The starting design is a nanobody directed at an Ig-like C2-type domain of human sialoadhesin. All structures and binding effects described here are computed predictions, not measurements.

Target sequence: PKLSALLDMGQGHMALFICTVDSRPLALLALFHGEHLLATSLGPQVPSHGRFQAKAEANSLKLEVRELGLGDSGSYRCEATNVLGSSNTSLFFQVR

Starting nanobody: EVQLVESGGRLVRTGGSLRLSCAASGLVSDIYLASWFRQAPGKEREVVADILSVTGTTWHADFVKGRFTISRDNAKNTVYLQMNSLKPEDTAVYYCARLGLEGNRFKGHWGQGTQVTVSS

Predicted structure:
């Protein structure tokens, strides 16, 4: 999977994490911060009315994180899983 | 634990139709993604079709496009493969595979397979 972070500092100190995979059969995606599951292809796994908004399609997961703080820095990992197996990728994201 | 049972495979003539079923048993709240695979003797297992249960979004391999249709019945926890205009090249063991969430990990499950034989 590919994992990218897009930082929008002009509006609410927001980050957009985008995980995509080119998988056949189709894959479901999970996005972690450290060991904490934040979102899957089924939606956010933390309170949805908080800082997290998720949008998912087959082979794609986008997570918007608003109101960024220093605690949002760290390693983010996207795990892609299909019926044949799984793979992952990570990036380090730093709030400035 | 999720258990998958395929059914419906049999001998049919070229040009015929067949509907395969994949029923899931066990306590499963949702089946999020399901796939049909096939494996002919001496060949690698290949994906035939996928469906995302939540959205109903489907994908079909080019070699079956227009002939096979994957579908689901979430109330029966069952996924189907409608196979039309069958050709001898479609002869294979057809497998159902499903992906569910267990804890914070997605896990795959496979059925035992059902034999489809298409005669000339």
């Amino acid at each position: 999977p590919k994992l990218s972070a897009l930082l929008d500092m002009g509006q609410g100190h927001m980050a957009l994490f985008i995980c995509t995979v080119d998988s056949r059969p189709l894959a479901l995606l999970a996005l972690f911060h450290g060991e904490h599951l934040l979102a899957t292809s089924l939606g956010p796994q933390v309170p949805s009315h908080g800082r997290f908004q998720a949008k998912a399609e087959a082979n794609s997961l986008k997570l918007e994180v608003r109101e960024l703080g220093l605690g949002d820095s760290g390693s983010y990992r996207c795990e892609a899983t299909n019926v044949l197996g799984s793979s992952n990728t990570s990036l380090f994201f730093q709030v400035r | 634990e999720v258990q998958l049972v395929e059914s419906g495979g049999r001998l049919v003539r070229t040009g015929g139709s067949l509907r395969l079923s994949c029923a899931a048993s066990g306590l499963v709240s949702d089946i999020y993604l399901a796939s049909w695979f096939r494996q002919a003797p001496g060949k690698e297992r290949e994906v035939v079709a996928d469906i995302l249960s939540v959205t109903g979004t489907t994908w079909h391999a080019d070699f079956v496009k227009g002939r096979f249709t994957i579908s689901r019945d979430n109330a029966k926890n069952t996924v189907y493969l409608q196979m039309n205009s069958l050709k001898p090249e479609d002869t294979a063991v057809y497998y159902c595979a499903r992906l569910g969430l267990e804890g914070n990990r997605f896990k795959g499950h496979w059925g035992q397979g059902t034999q489809v034989t298409v005669s000339s």

Residues are numbered sequentially along each chain, without an antibody numbering scheme, and belong to the binder unless marked as the target's.

The nanobody sits on a largely hydrophobic surface. Its framework residues F37, V47 and W110 together cover target R24, P25, V83 and L84. In CDR1, Y32 touches target L42, and L33 meets target L26 and L28. In CDR2, D50 hydrogen-bonds to the backbone of target L26, while L52 rests on target A58. CDR3 sets L99 and F106 against target L28 and T81, and R105 forms a salt bridge with target E79. Each variant is made from, and compared with, the best design so far, called the parent.

What happens when Y32F and F106T are made together?

Prediction: The modelled interface deteriorates, and the starting design stays the parent. Y32 and F106 both touch target L42 in the parent, and F106 also covers target L28, T40 and T81. The variant cannot be placed reliably. A small, polar threonine probably covers this patch poorly, though the loss of the Y32 hydroxyl may also matter.

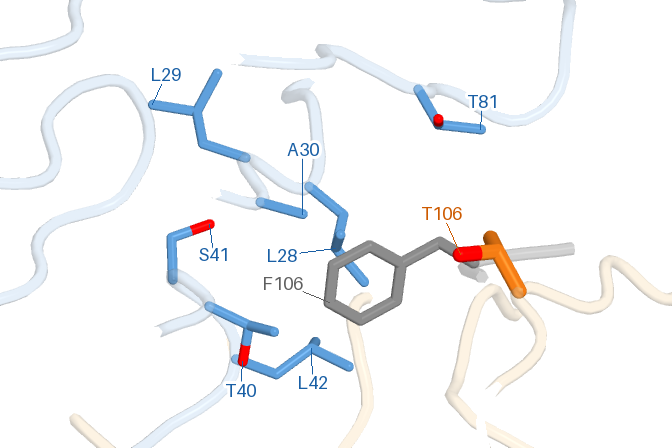
F106T beside target L28, T40, L42 and T81, with the old side chain gray, the new one orange and target residues blue. These views use one predicted model apiece and draw its polar contacts as dashes; the text goes by what most predictions agree on, which may be fewer bonds.

How does the design respond to L52Y in CDR2 with L101R in CDR3?

Prediction: Predicted affinity rises, and this variant becomes the parent. Where leucine meets only target A58, Y52 also reaches target L28 and E57 and hydrogen-bonds to the backbone of target S41. R101 trades a glancing contact with target L42 for a hydrogen bond to target Q45. The longer reach of either side chain could contribute.

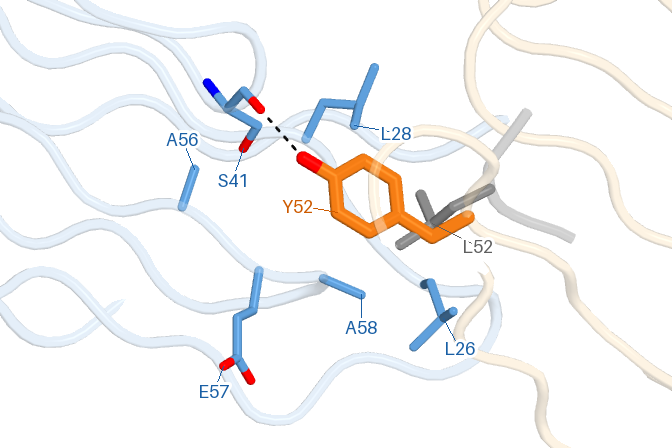
L52Y among target L28, S41, E57 and A58.

What follows from pairing S35W in CDR1 with T55N in CDR2?

Prediction: The pair is predicted to diminish binding and is dropped. S35 only grazes target P25, whereas tryptophan contacts target P25, L26, N82 and V83 and hydrogen-bonds to the target L26 backbone. Position 55 makes no lasting contact either way. D50 gains a salt bridge with target R24, but D50, Y52 and L99 lose their packing against target P25, L28 and V83, respectively. The bulky ring may gain its contacts at its neighbours' expense.

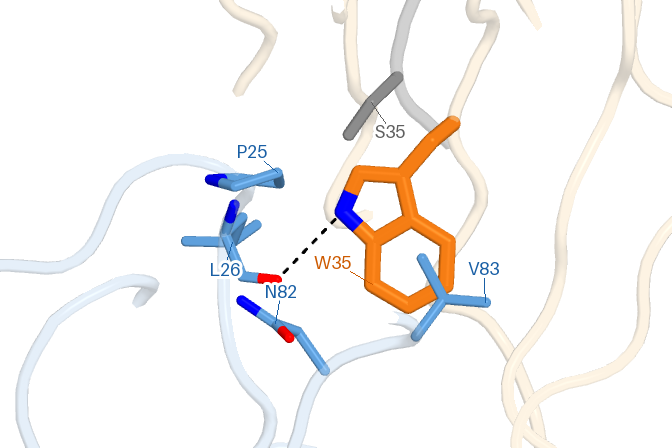
S35W with target P25, L26, N82 and V83.

What do the CDR3 replacements R105Y and F106W do?

Prediction: The modelled interaction gets weaker, so the parent stands. Tryptophan touches the same target residues as phenylalanine, tyrosine gives up arginine's now marginal contact with target E79, and N104 leaves target L37. Removing a positive charge near glutamate, or shifting the loop around a larger ring, could be responsible.

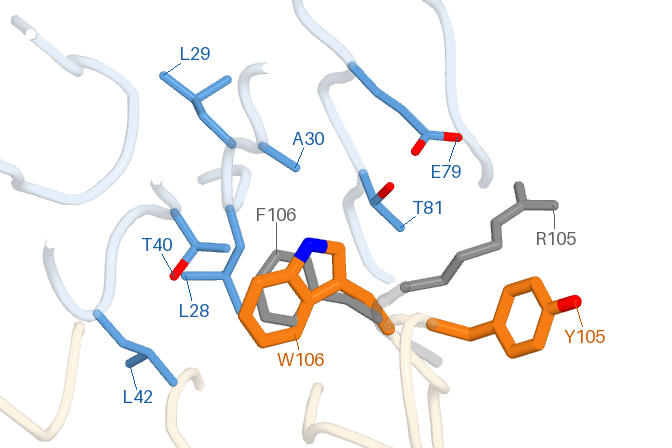
F106W and R105Y near target L28, T40, L42, E79 and T81.

How does Y32I fare alongside F106L?

Prediction: These replacements are predicted to destabilize the complex, and neither is kept. Both aromatic rings beside target L42 become branched aliphatic groups, and no dependable binding arrangement emerges. Hydrophobicity alone seems insufficient at one or both positions.

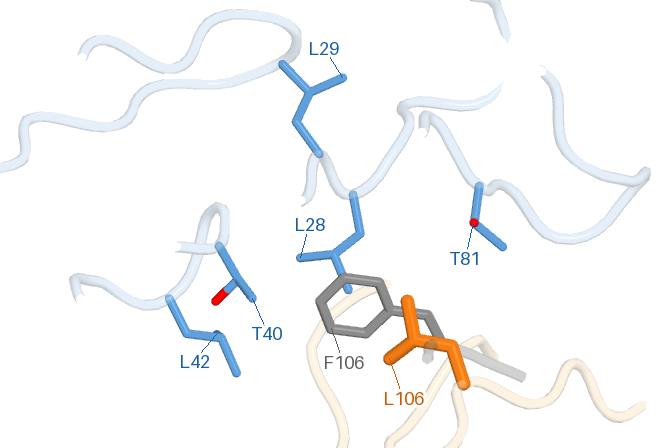
F106L beside target L28, T40, L42 and T81.

What is the effect of F106V alone?

Prediction: Predicted affinity falls, and F106 stays. Valine retains target T81 but no longer reaches target L28, T40 or L42, and N104 loses target L37. This single replacement suggests that the patch needs a side chain broad enough to span it.

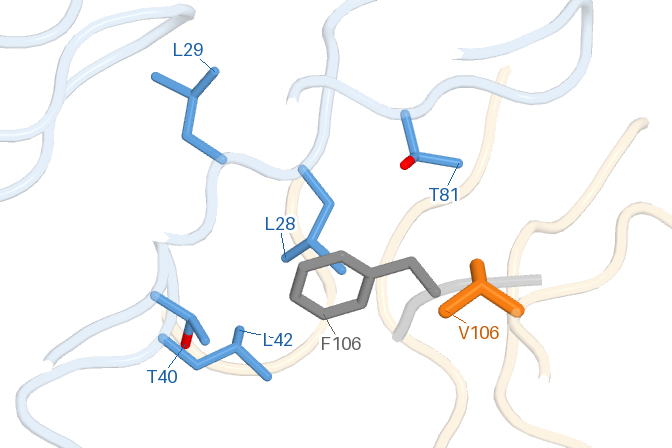
F106V with target L28, T40, L42 and T81.

What happens with D50L and R101K?

Prediction: The modelled interface deteriorates sharply, and the parent is retained. In the parent, D50 lies against target P25 and bonds to the backbone of target L26, while R101 bonds to target Q45. The variant has no reliable placement. Lysine remains charged and can donate hydrogen bonds, whereas a leucine side chain forms none, making D50L the likelier, though unproven, cause.

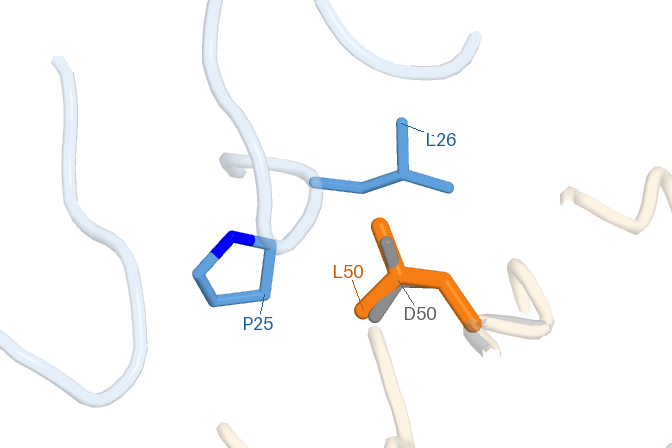
D50L near target P25 and L26, with the variant overlaid on the parent's pose.

How does L33F in CDR1 affect the complex?

Prediction: It is predicted to diminish binding and is not adopted. Phenylalanine keeps leucine's contacts with target L26, A27 and L28 and adds target A58. However, Y52 loses target L28, and R105 comes close to the like-charged target R77. The larger ring may crowd the site and shift the binder.

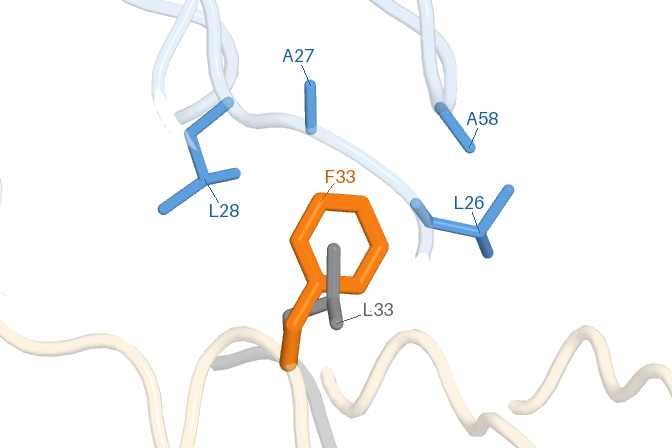
L33F among target L26, A27, L28 and A58.

What does R101S do?

Prediction: Predicted affinity is essentially unchanged, and the parent keeps R101. The short serine loses the hydrogen bond to target Q45 and finds no stable substitute. That bond appears to add little, which points toward L52Y as the source of the earlier gain.

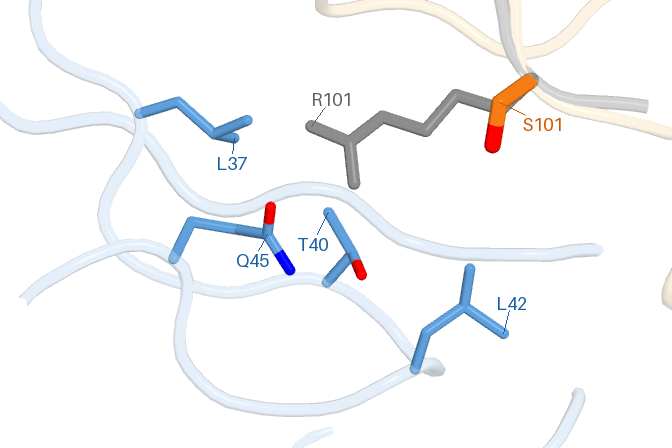
R101S near target L37, T40, L42 and Q45.

What results from combining L33F with N104T in CDR3?

Prediction: The modelled interaction gets weaker, and both replacements are discarded. The parent's L33 rests on target L26, A27 and L28, and N104 on target L37, but the variant's placement is too uncertain to compare. The outcome agrees with L33F alone and leaves threonine's role unresolved.

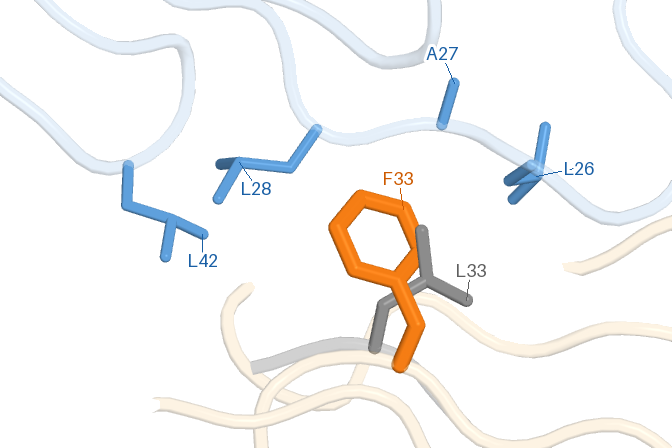
L33F beside target L26, A27, L28 and L42.

How does the interface respond to Y52M?

Prediction: The modelled interface holds about steady, and Y52 remains. Methionine keeps target E57 and A58 while giving up target L28 and the hydrogen bond to target S41. Reaching target E57 and A58 may be what counts most here, so Y52's loss of target L28 is unlikely to explain the L33F result by itself.

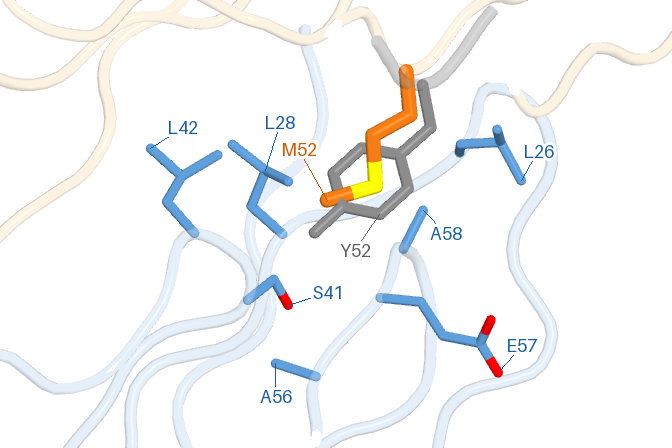
Y52M with target L28, S41, E57 and A58.

What happens when L33F is paired with N104F?

Prediction: The pair is predicted to destabilize the complex, leaving the parent in place. F33 touches the same target residues as leucine, Y52 again loses target L28, and F104 only brushes target L37, where asparagine packs. The extra bulk brings no new contact, consistent with limited room at position 33.

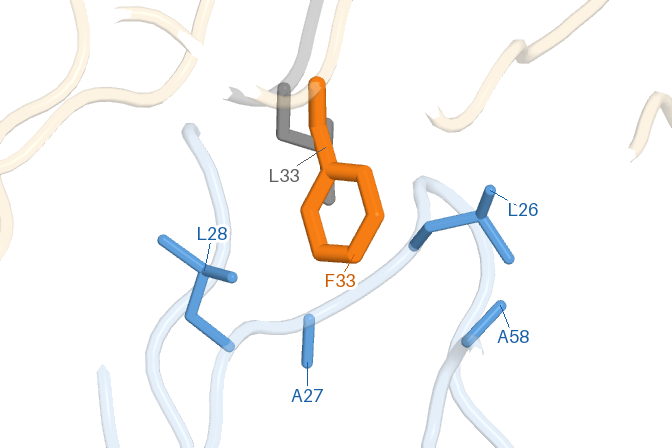
L33F near target L26, A27, L28 and A58.

What comes of L99V with N104G?

Prediction: Predicted affinity falls, and neither is carried forward. In the parent, L99 spans target L28, T81, N82 and V83, and N104 meets target L37. No trustworthy structure is available for the variant. Valine may be too short to fill the site, or glycine may loosen CDR3.

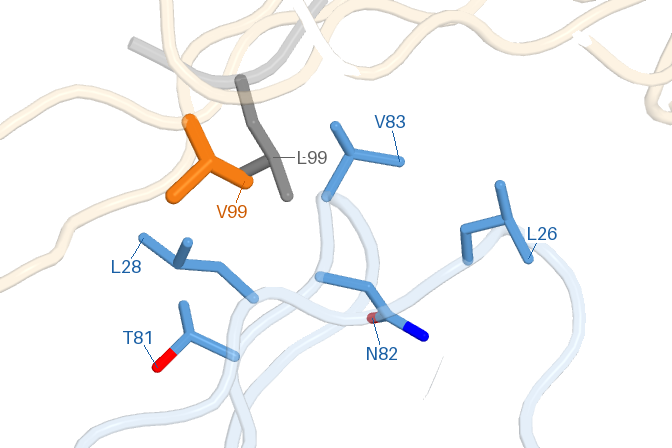
L99V among target L28, T81, N82 and V83.

How do L99Y and G108L in CDR3 fare?

Prediction: They are predicted to diminish binding greatly and are set aside. G108 lies at the edge of target V83, which L99 also contacts. Enlarging both residues could overfill that space, but the variant settles into no clear position, so the cause is uncertain.

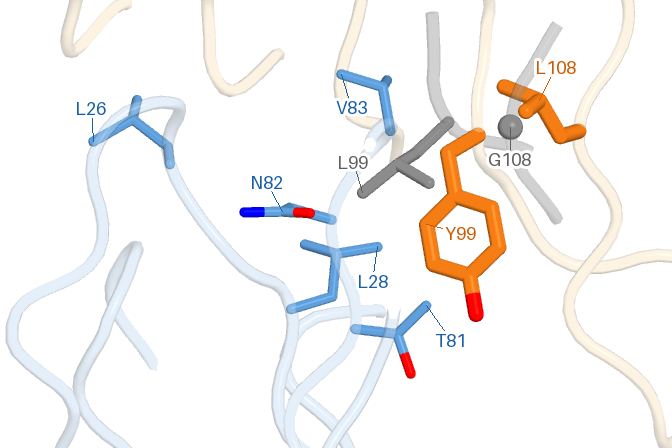
L99Y and G108L beside target L28, T81, N82 and V83.

What is the effect of L33V with Y52F?

Prediction: The modelled interface improves, making this variant the parent. V33 keeps target L26 and L28 while releasing target A27. F52 lacks the hydrogen bond to target S41 but retains target L28, E57 and A58 and adds target L42 and A56. V54 also reaches target A56. A smaller residue at 33 may let the ring settle more closely, although neither replacement is tested alone.

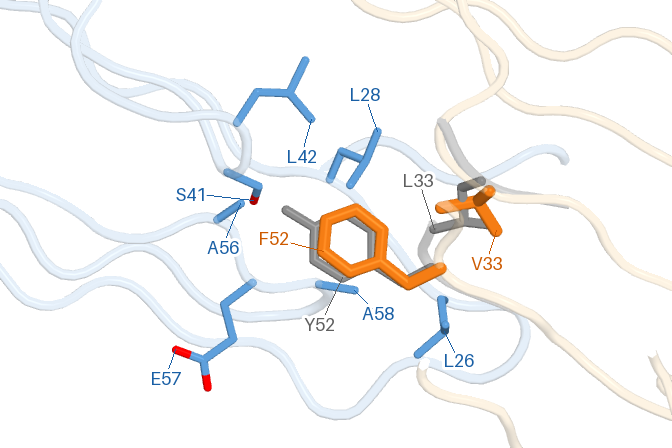
Y52F and L33V with target L26, L28, L42, A56, E57 and A58.

What does I31K in CDR1 do?

Prediction: It is predicted to boost binding and is carried forward. Isoleucine has no persistent contact, whereas lysine lies against target L42, probably using its hydrocarbon stem while its charge stays in water. F106 gains target L29, though Y32 loses target L28 and L42, and V54 loses target A56. These mixed changes only partly explain the gain.

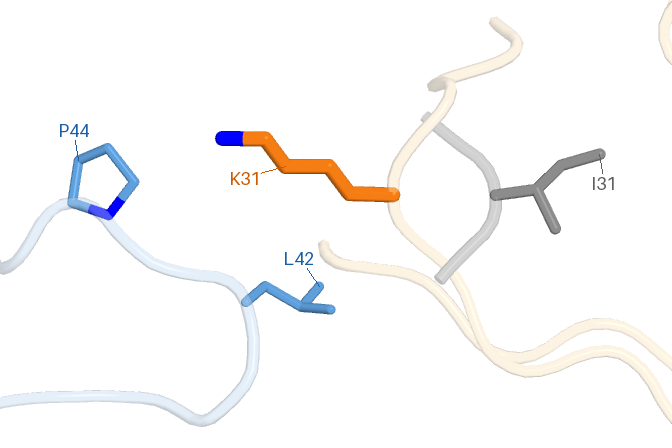
I31K near target L42 and P44, with the parent overlaid on the variant's pose.

The best design overall carries I31K, L33V, L52F and L101R. Its modelled interaction is far stronger than that of the starting design, and its interface is predicted with moderate confidence.

Final nanobody: EVQLVESGGRLVRTGGSLRLSCAASGLVSDKYVASWFRQAPGKEREVVADIFSVTGTTWHADFVKGRFTISRDNAKNTVYLQMNSLKPEDTAVYYCARLGREGNRFKGHWGQGTQVTVSS

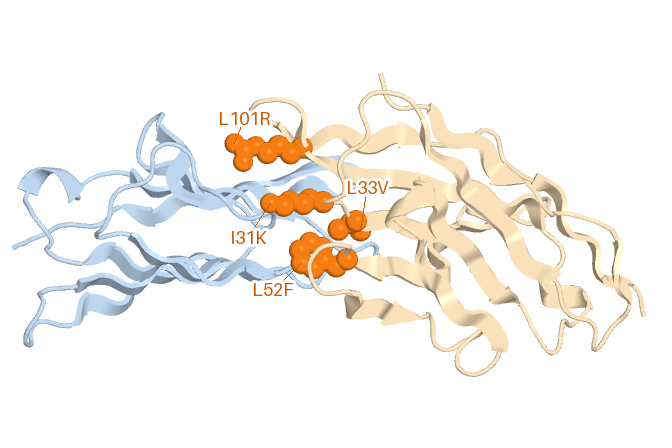
The whole final complex, with the target pale blue, the binder pale orange and side chains that differ from the start as orange spheres.

For this target, the predictions favor closely fitted hydrophobic side chains. F37, V47, W59, A97 and W110 cover the surface around target R24, P25, V83 and L84, though none is varied. Phenylalanine is preferred at 106, spanning target L28, T40, L42 and T81. Leucine at 99 and a backbone-bonding aspartate at 50 also appear worth keeping, on the evidence of paired replacements.

The predictions further favor a compact aliphatic residue at 33, a side chain at 52 that reaches target E57 and A58, ideally phenylalanine alongside V33, and lysine at 31 beside target L42. Hydrogen bonds to target S41 and Q45 seem dispensable. The changes to avoid are phenylalanine at 33, shrinking 106 and, less certainly, adding bulk at 35, 99, 106 or 108 or making 50 nonpolar.